Engineer: The target is a GNAT family acetyltransferase from Streptococcus uberis, with this sequence: MDIQRIREEDNADISVIIKASLEAVGLNIPGTAYTDPQLNDLFHYYQNQDRAAYFIALDNDKVIGGVGFGPVTDSICELQKCYVKASERNQGVGQELLKHVINEAKRNGFKYMYLESSHLLQEAIPFYEKNGFRSLNKPLPNQQNHHAMDIWMLKEISKSC

The starting minibinder is: NNSSSSGLSEEEKVKLMRKLLKELKELKEQGKEEEAKEALKKFSEETGGLSMKEYLKLFDKVYDDPNFDSAFFYFIHLHQQ

The two are predicted to dock like this:
Amino acid sequence: MDIQRIREEDNADISVIIKASLEAVGLNIPGTAYTDPQLNDLFHYYQNQDRAAYFIALDNDKVIGGVGFGPVTDSICELQKCYVKASERNQGVGQELLKHVINEAKRNGFKYMYLESSHLLQEAIPFYEKNGFRSLNKPLPNQQNHHAMDIWMLKEISKSC
Amino acid sequence: NNSSSSGLSEEEKVKLMRKLLKELKELKEQGKEEEAKEALKKFSEETGGLSMKEYLKLFDKVYDDPNFDSAFFYFIHLHQQ
């Protein structure tokens, strides 16, 4: 399994994975990533954004998942669109993607990583808690407008040495 | 500035925030959550009341403070109560 920056040819495959993941739990609704306009072209969305990136997990040249990050403030980033193809779950792909994106966010000078998720993504809370994220009672202000998400978490990532 | 809200300059707000970070760190270490809530309330009154968005912008100016990492999560916890 290889993790690398998204390429233009990866757009369709990762879009399908993200949409299918949301559909499987009934989050194919407004106020989630499902209706994000950038979902159809994540390559150019991230290419054109400072201090942001999206990464693809490949298994035998097949897209099996992805994760990105983008700024909320100078010191806080947001973990974005972290999804693994259903057939590839529970094989450590999510863990490796998270490790990779945290390291890349640290290289960009971020000290904290924020995320939004849903109780309908049943493994999300235990997965992120195991990785040092702590639940918040309310969302932090950001630009995503994902008002149907109901889980908010925050992690300190700044310990780089 | 918004003189109608607090009369404090941005530099004065930064100094108050550094003081708050130190106070929150110490009160957290002592388990004095009610005193920490009162410190946050006093800060809010002194600054004229800040939104979370305004707090986050102010935090960007003090992320290098030695008390920041110890106090930031505690601040978020208290503010969201």

Analyst: All structures here, and all verdicts on whether binding rises, falls or holds, are computed rather than measured.

Engineer: In the binder's fourth helix, F72 rests against the target's I76 and Y112. What's the predicted binding outcome of F72→V?

Analyst: A reduction. The model finds no convincing placement for the binder, so there are no new contacts to read. In this setting, valine may be too small to replace the ring. The starting design remains the reference.

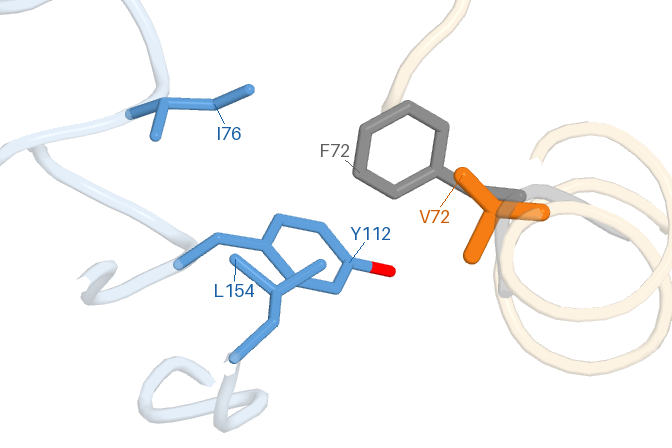
F72→V by target I76, Y112 and L154, with the old side chain gray, the new one orange and target residues blue. Throughout, dashed lines are the polar contacts of just the one model drawn; the text goes by what most predictions agree on, which may be fewer bonds.

Engineer: Binder S70, in a loop, has no steady contact, while F73 in helix 4 lies against target Y112, R134, L154, K155 and E156. Would S70→G with F73→I leave predicted binding unaffected?

Analyst: No, it would rise, and both edits enter the reference. I73 keeps Y112, R134 and E156, while G70 makes no lasting contact. Binder D69 gains a salt bridge to target K111 and a backbone hydrogen bond to Y112. A more flexible loop or a more compact side chain could help, but the two can't be separated.

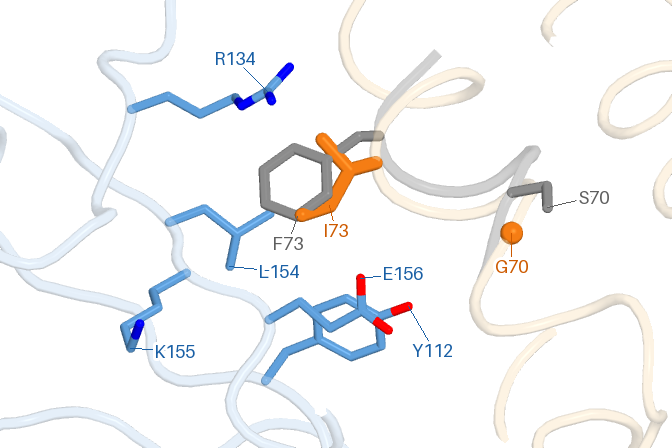
S70→G and F73→I, with target Y112, R134, L154, K155 and E156.

Engineer: Does K19→E with F72→I impair modelled binding? Binder K19, in helix 1, has no regular partner, and F72 still meets target I76 and Y112.

Analyst: Yes, it is impaired, so the reference stands. E19 stays clear of the target, and I72 touches only Y112. Binder Y63 also loses its backbone hydrogen bond to target K111. Altered packing may be responsible, though the charge reversal could contribute.

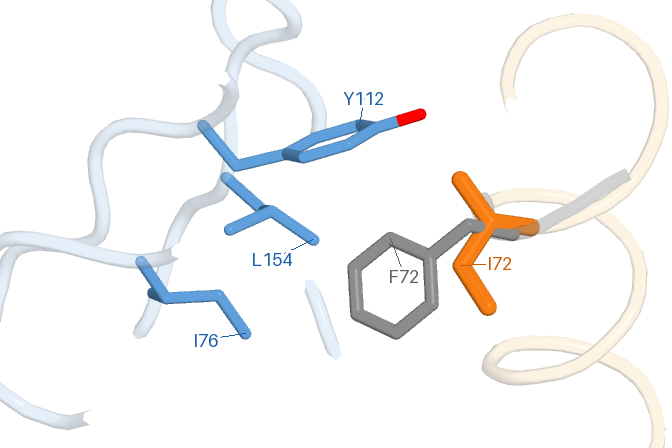
F72→I near target I76, Y112 and L154.

Engineer: Binder F68, in the loop, touches target Y112, and I73 touches Y112, R134 and E156. What's the expected outcome of F68→R with I73→K?

Analyst: A large reduction, with no reliable bound arrangement. Both edits put positive charge where hydrophobic groups covered Y112, with the target's K111 and R134 nearby. Lost packing and repulsion are plausible causes, and either edit could be at fault.

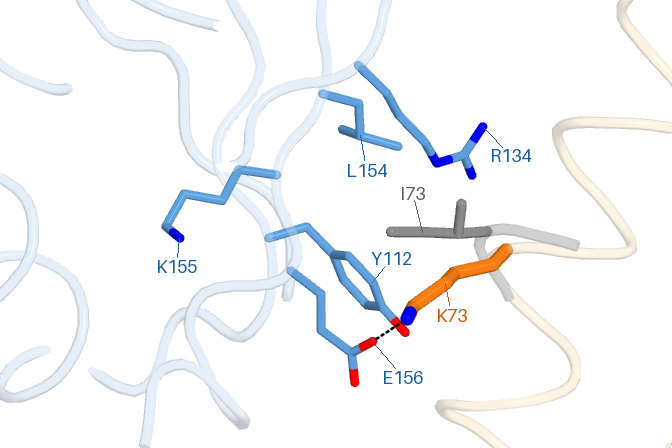
I73→K with target Y112, R134, L154 and E156.

Engineer: In helix 3, binder M52 leans on P141 in a target loop. Is it true that M52→V leaves computed binding alone?

Analyst: No, it drops sharply. V52 still touches P141, but binder Y63 loses target D74, and D69 loses its backbone bond to Y112. Perhaps short, branched valine can't follow the proline's surface as flexible methionine does, and shifts how the binder sits.

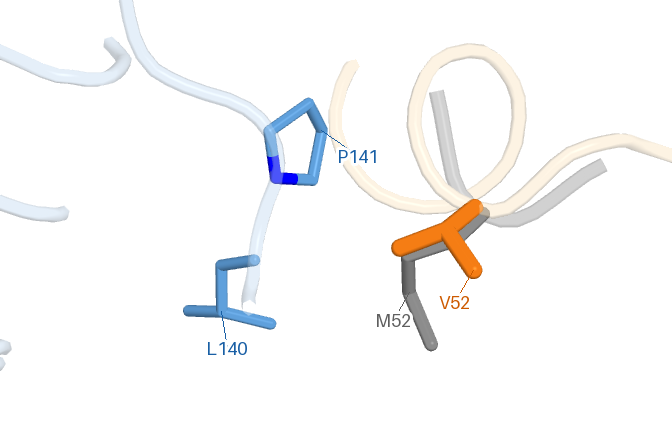
M52→V beside target L140 and P141.

Engineer: Binder D60, also in helix 3, hydrogen-bonds to target T73 and the backbone of D74, despite sharing D74's charge. Does D60→E hurt predicted binding?

Analyst: Yes, severely, and the model can't place the binder with confidence. The charge is unchanged, which suggests that length matters: an extra methylene would carry the carboxylate past its partners in this loop.

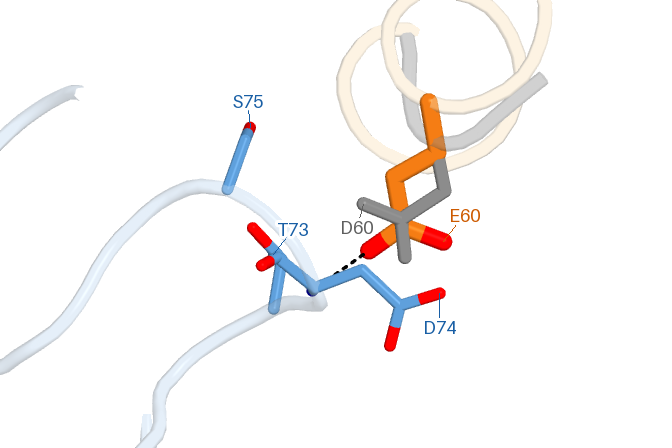
D60→E at target T73, D74 and S75.

Engineer: Back to binder F72, against target I76 and Y112. What's the predicted outcome of F72→L?

Analyst: No meaningful shift, so the reference keeps F72. L72 holds Y112 but lets go of I76. Binder L56 now reaches that isoleucine and F59 reaches Y112, so neighbours may compensate. An aromatic ring seems dispensable here.

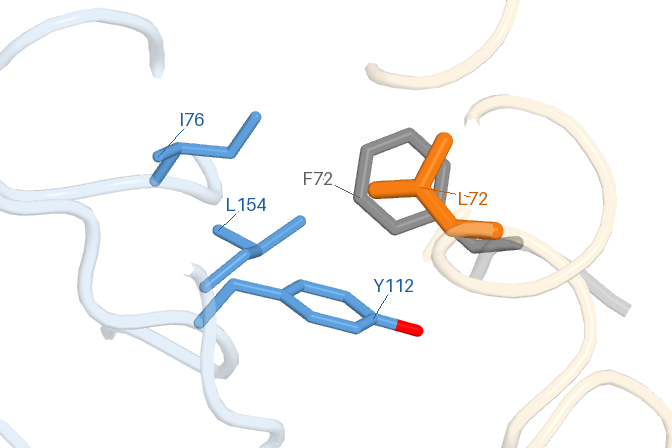
F72→L near target I76, Y112 and L154.

Engineer: Binder Y63, in the loop after helix 3, touches target D74, S75 and K111, with a backbone hydrogen bond to K111. Would Y63→A leave modelled binding unaffected?

Analyst: No, it would rise, and A63 joins the reference. Alanine only grazes S75 and K111, and several of the binder loop's contacts with K111 and Y112 disappear. However, binder D60 now bonds to the side chain and backbone of target S75, and I73 reaches L154. Removing the bulky ring may let those anchors settle better.

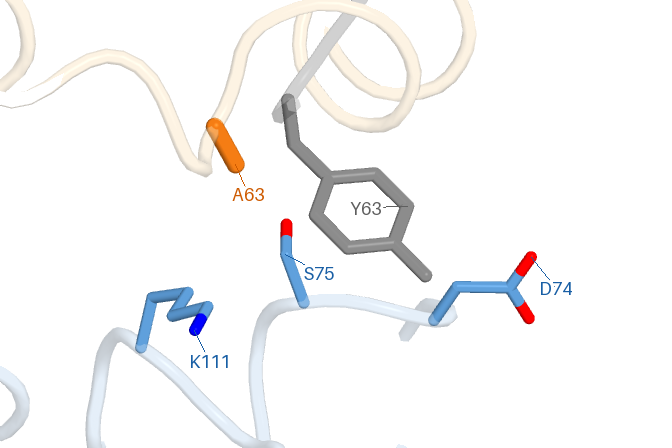
Y63→A beside target D74, S75 and K111.

Engineer: Binder D60 now bonds to target T73 and S75 and to the backbone of D74 and S75. Binder D69 forms a salt bridge with target K159 and lies near E156. Does D60→S with D69→E impair expected binding?

Analyst: Yes, it does. E69 preserves the salt bridge, and S60 still bonds to T73 and S75, but the bonds to the target's backbone are gone. That loss is the likelier cause, although the paired edits leave it unproven.

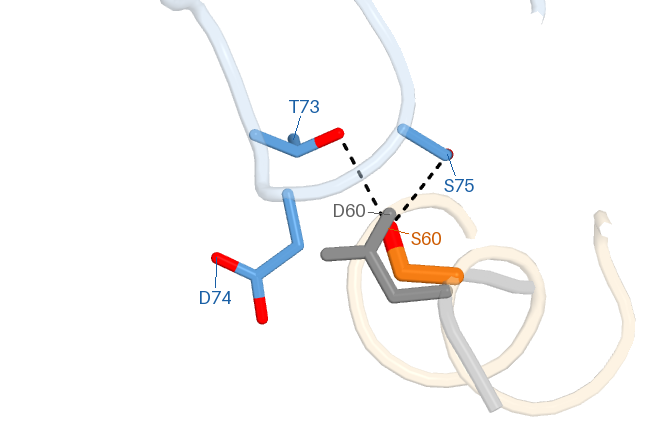
D60→S at target T73, D74 and S75.

Engineer: The binder has its own I76, in helix 4, touching target L136 and L140. What's the computed outcome of I76→V?

Analyst: Little difference, and the reference retains isoleucine. V76 keeps L136 but loses L140, suggesting that this hydrophobic patch tolerates a slightly shorter side chain.

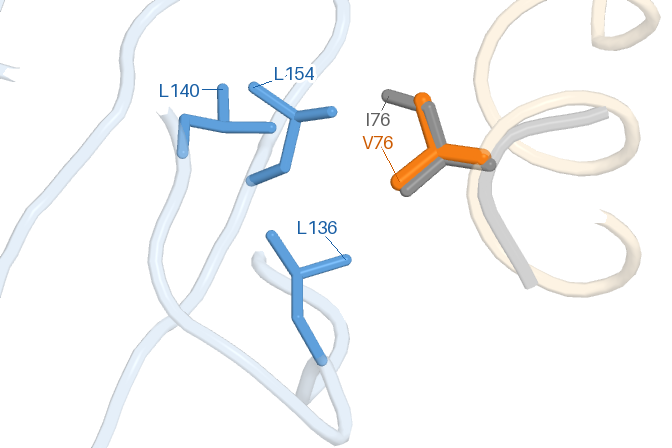
Binder I76→V among target L136, L140 and L154.

Engineer: Would F72→G, removing the binder ring that covers target I76 and Y112, leave predicted binding as it is?

Analyst: No, it would fall steeply. G72 hardly reaches Y112, and binder I76 loses target L140. Glycine probably leaves a gap on the target's strands, and it also tends to destabilize helices.

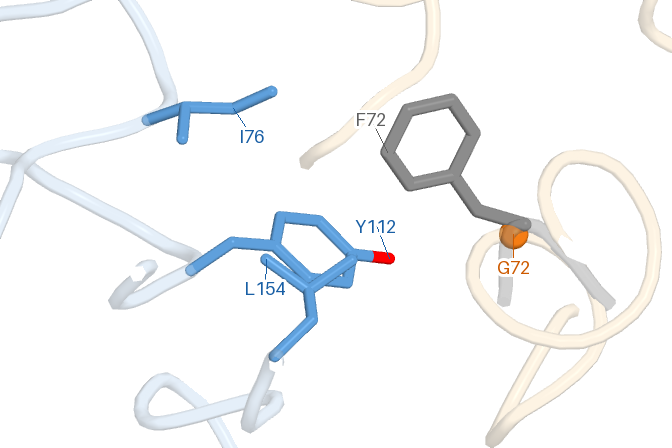
F72→G near target I76, Y112 and L154.

Engineer: Binder D60 has its bonds to the target's T73–S75 loop, and I73 sits on Y112 and L154. Does D60→N with I73→M weaken modelled binding?

Analyst: Yes, greatly. M73 keeps the same partners, while N60 holds T73 and the D74 backbone but loses S75. An amide replaces an oxygen acceptor with a donor, which may suit this loop poorly. Methionine could share the blame.

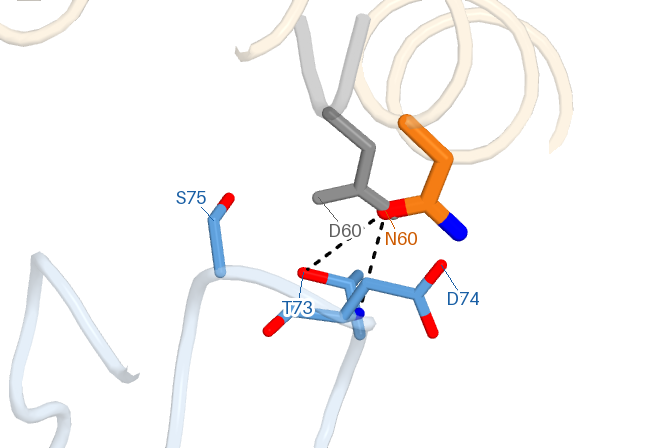
D60→N at target T73, D74 and S75.

Engineer: The next round repeats F72→V, now with A63, G70 and I73 in the binder. F72 still contacts target I76 and Y112. What's the predicted outcome?

Analyst: An improvement, and V72 enters the reference. It touches only Y112, while binder M52 gains target L140 and I73 gains E156. The same edit lowered predicted binding in the starting design, so its effect depends on the other substitutions. With the rings at 63 and 73 gone, a compact residue may allow a closer fit.

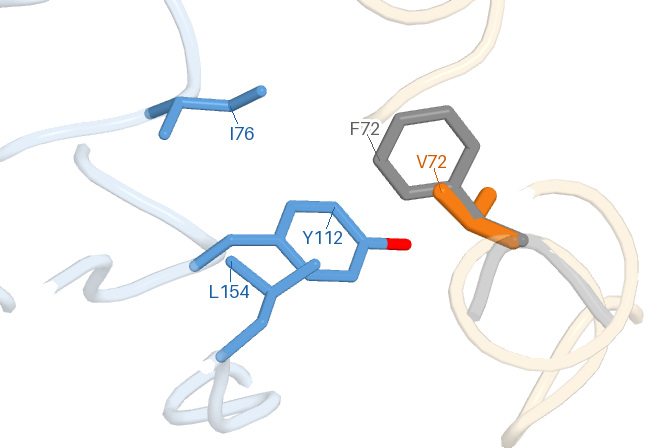
F72→V in the updated binder, near target I76, Y112 and L154.

Engineer: Binder M52 now spans target L140 and P141. Is predicted binding indifferent to M52→R?

Analyst: No, it drops heavily, and no trustworthy complex emerges. Arginine has the length, but its charged tip is probably a poor partner for leucine and proline. Together with the valine result, this suggests a need for both reach and hydrophobicity.

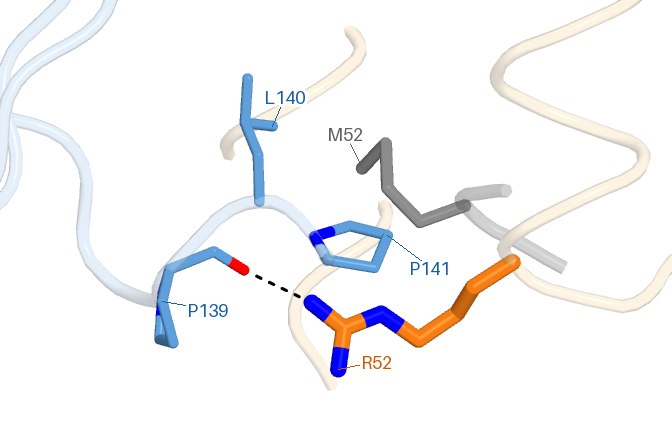
M52→R beside target P139, L140 and P141.

Engineer: Binder F59, in helix 3, just brushes target S75, while I73 contacts Y112, L154, K155 and E156. Does F59→H with I73→E impair computed binding?

Analyst: Yes, by a wide margin. H59 remains peripheral. E73 gains a salt bridge to target R134, but loses Y112 and sits near negatively charged E156. The bridge may not repay the lost packing and the repulsion, though histidine's part is unresolved.

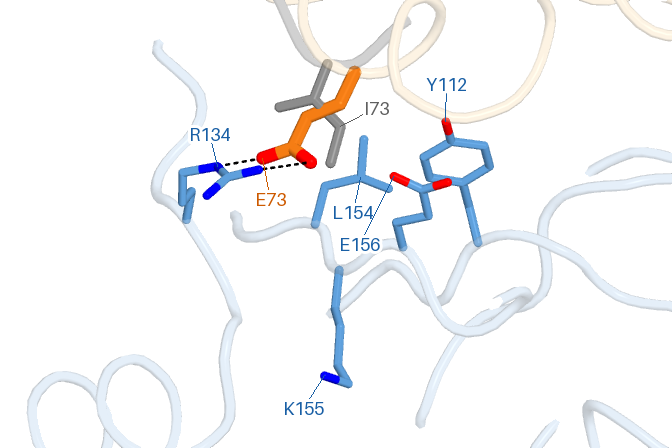
I73→E with target Y112, R134, L154 and E156.

Engineer: What's the expected outcome of F59→I alone, at that same glancing contact with target S75?

Analyst: No real change, so F59 stays. I59 likewise skims S75, and binder A63 picks up target K111. Position 59 seems to contribute little directly, accepting either hydrophobic residue.

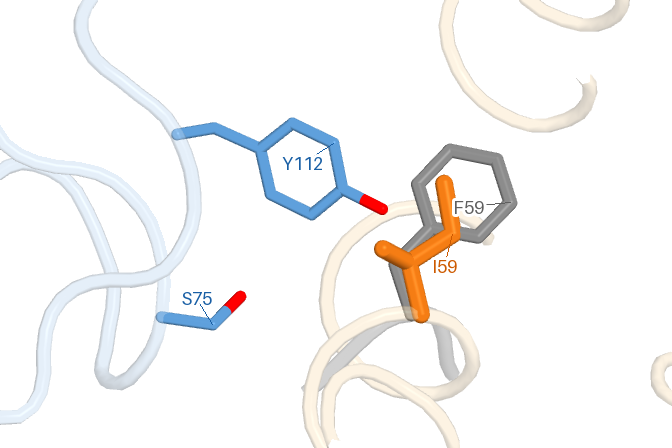
F59→I near target S75 and Y112.

Engineer: Which design comes out best overall?

Analyst: The one carrying Y63→A, S70→G, F72→V and F73→I. It is predicted to bind far better than the start, with a confidently modelled interface. Its sequence is: NNSSSSGLSEEEKVKLMRKLLKELKELKEQGKEEEAKEALKKFSEETGGLSMKEYLKLFDKVADDPNFDGAVIYFIHLHQQ

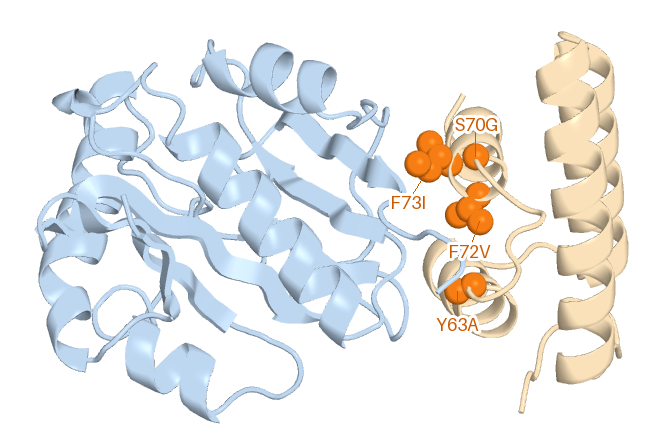
The final complex, with the target pale blue, the binder pale orange and side chains that differ from the start as orange spheres.

Engineer: What does this target want from a binder?

Analyst: The predictions favor a long, flexible hydrophobic residue at binder 52, against target L140 and P141, and aspartate at 60, bonding to the T73–S75 loop. Over the strands bearing Y112 and L154, they favor compact hydrophobic residues: isoleucine at 73 and valine at 72, the latter only in the design that already has A63, G70 and I73. Alanine at 63 does better than tyrosine despite touching less.

Binder L56 on target T73 and P141, and Q80 bonding to the backbone of N137 and K138, also support the modelled interface, though neither was varied. Binder 59 and 76 tolerate the hydrophobic swaps tried.

The predictions argue against valine or arginine at 52, glycine at 72 and glutamate at 60. With less certainty, because those edits came in pairs, they also disfavor serine or asparagine at 60 and charged residues at 68 or 73.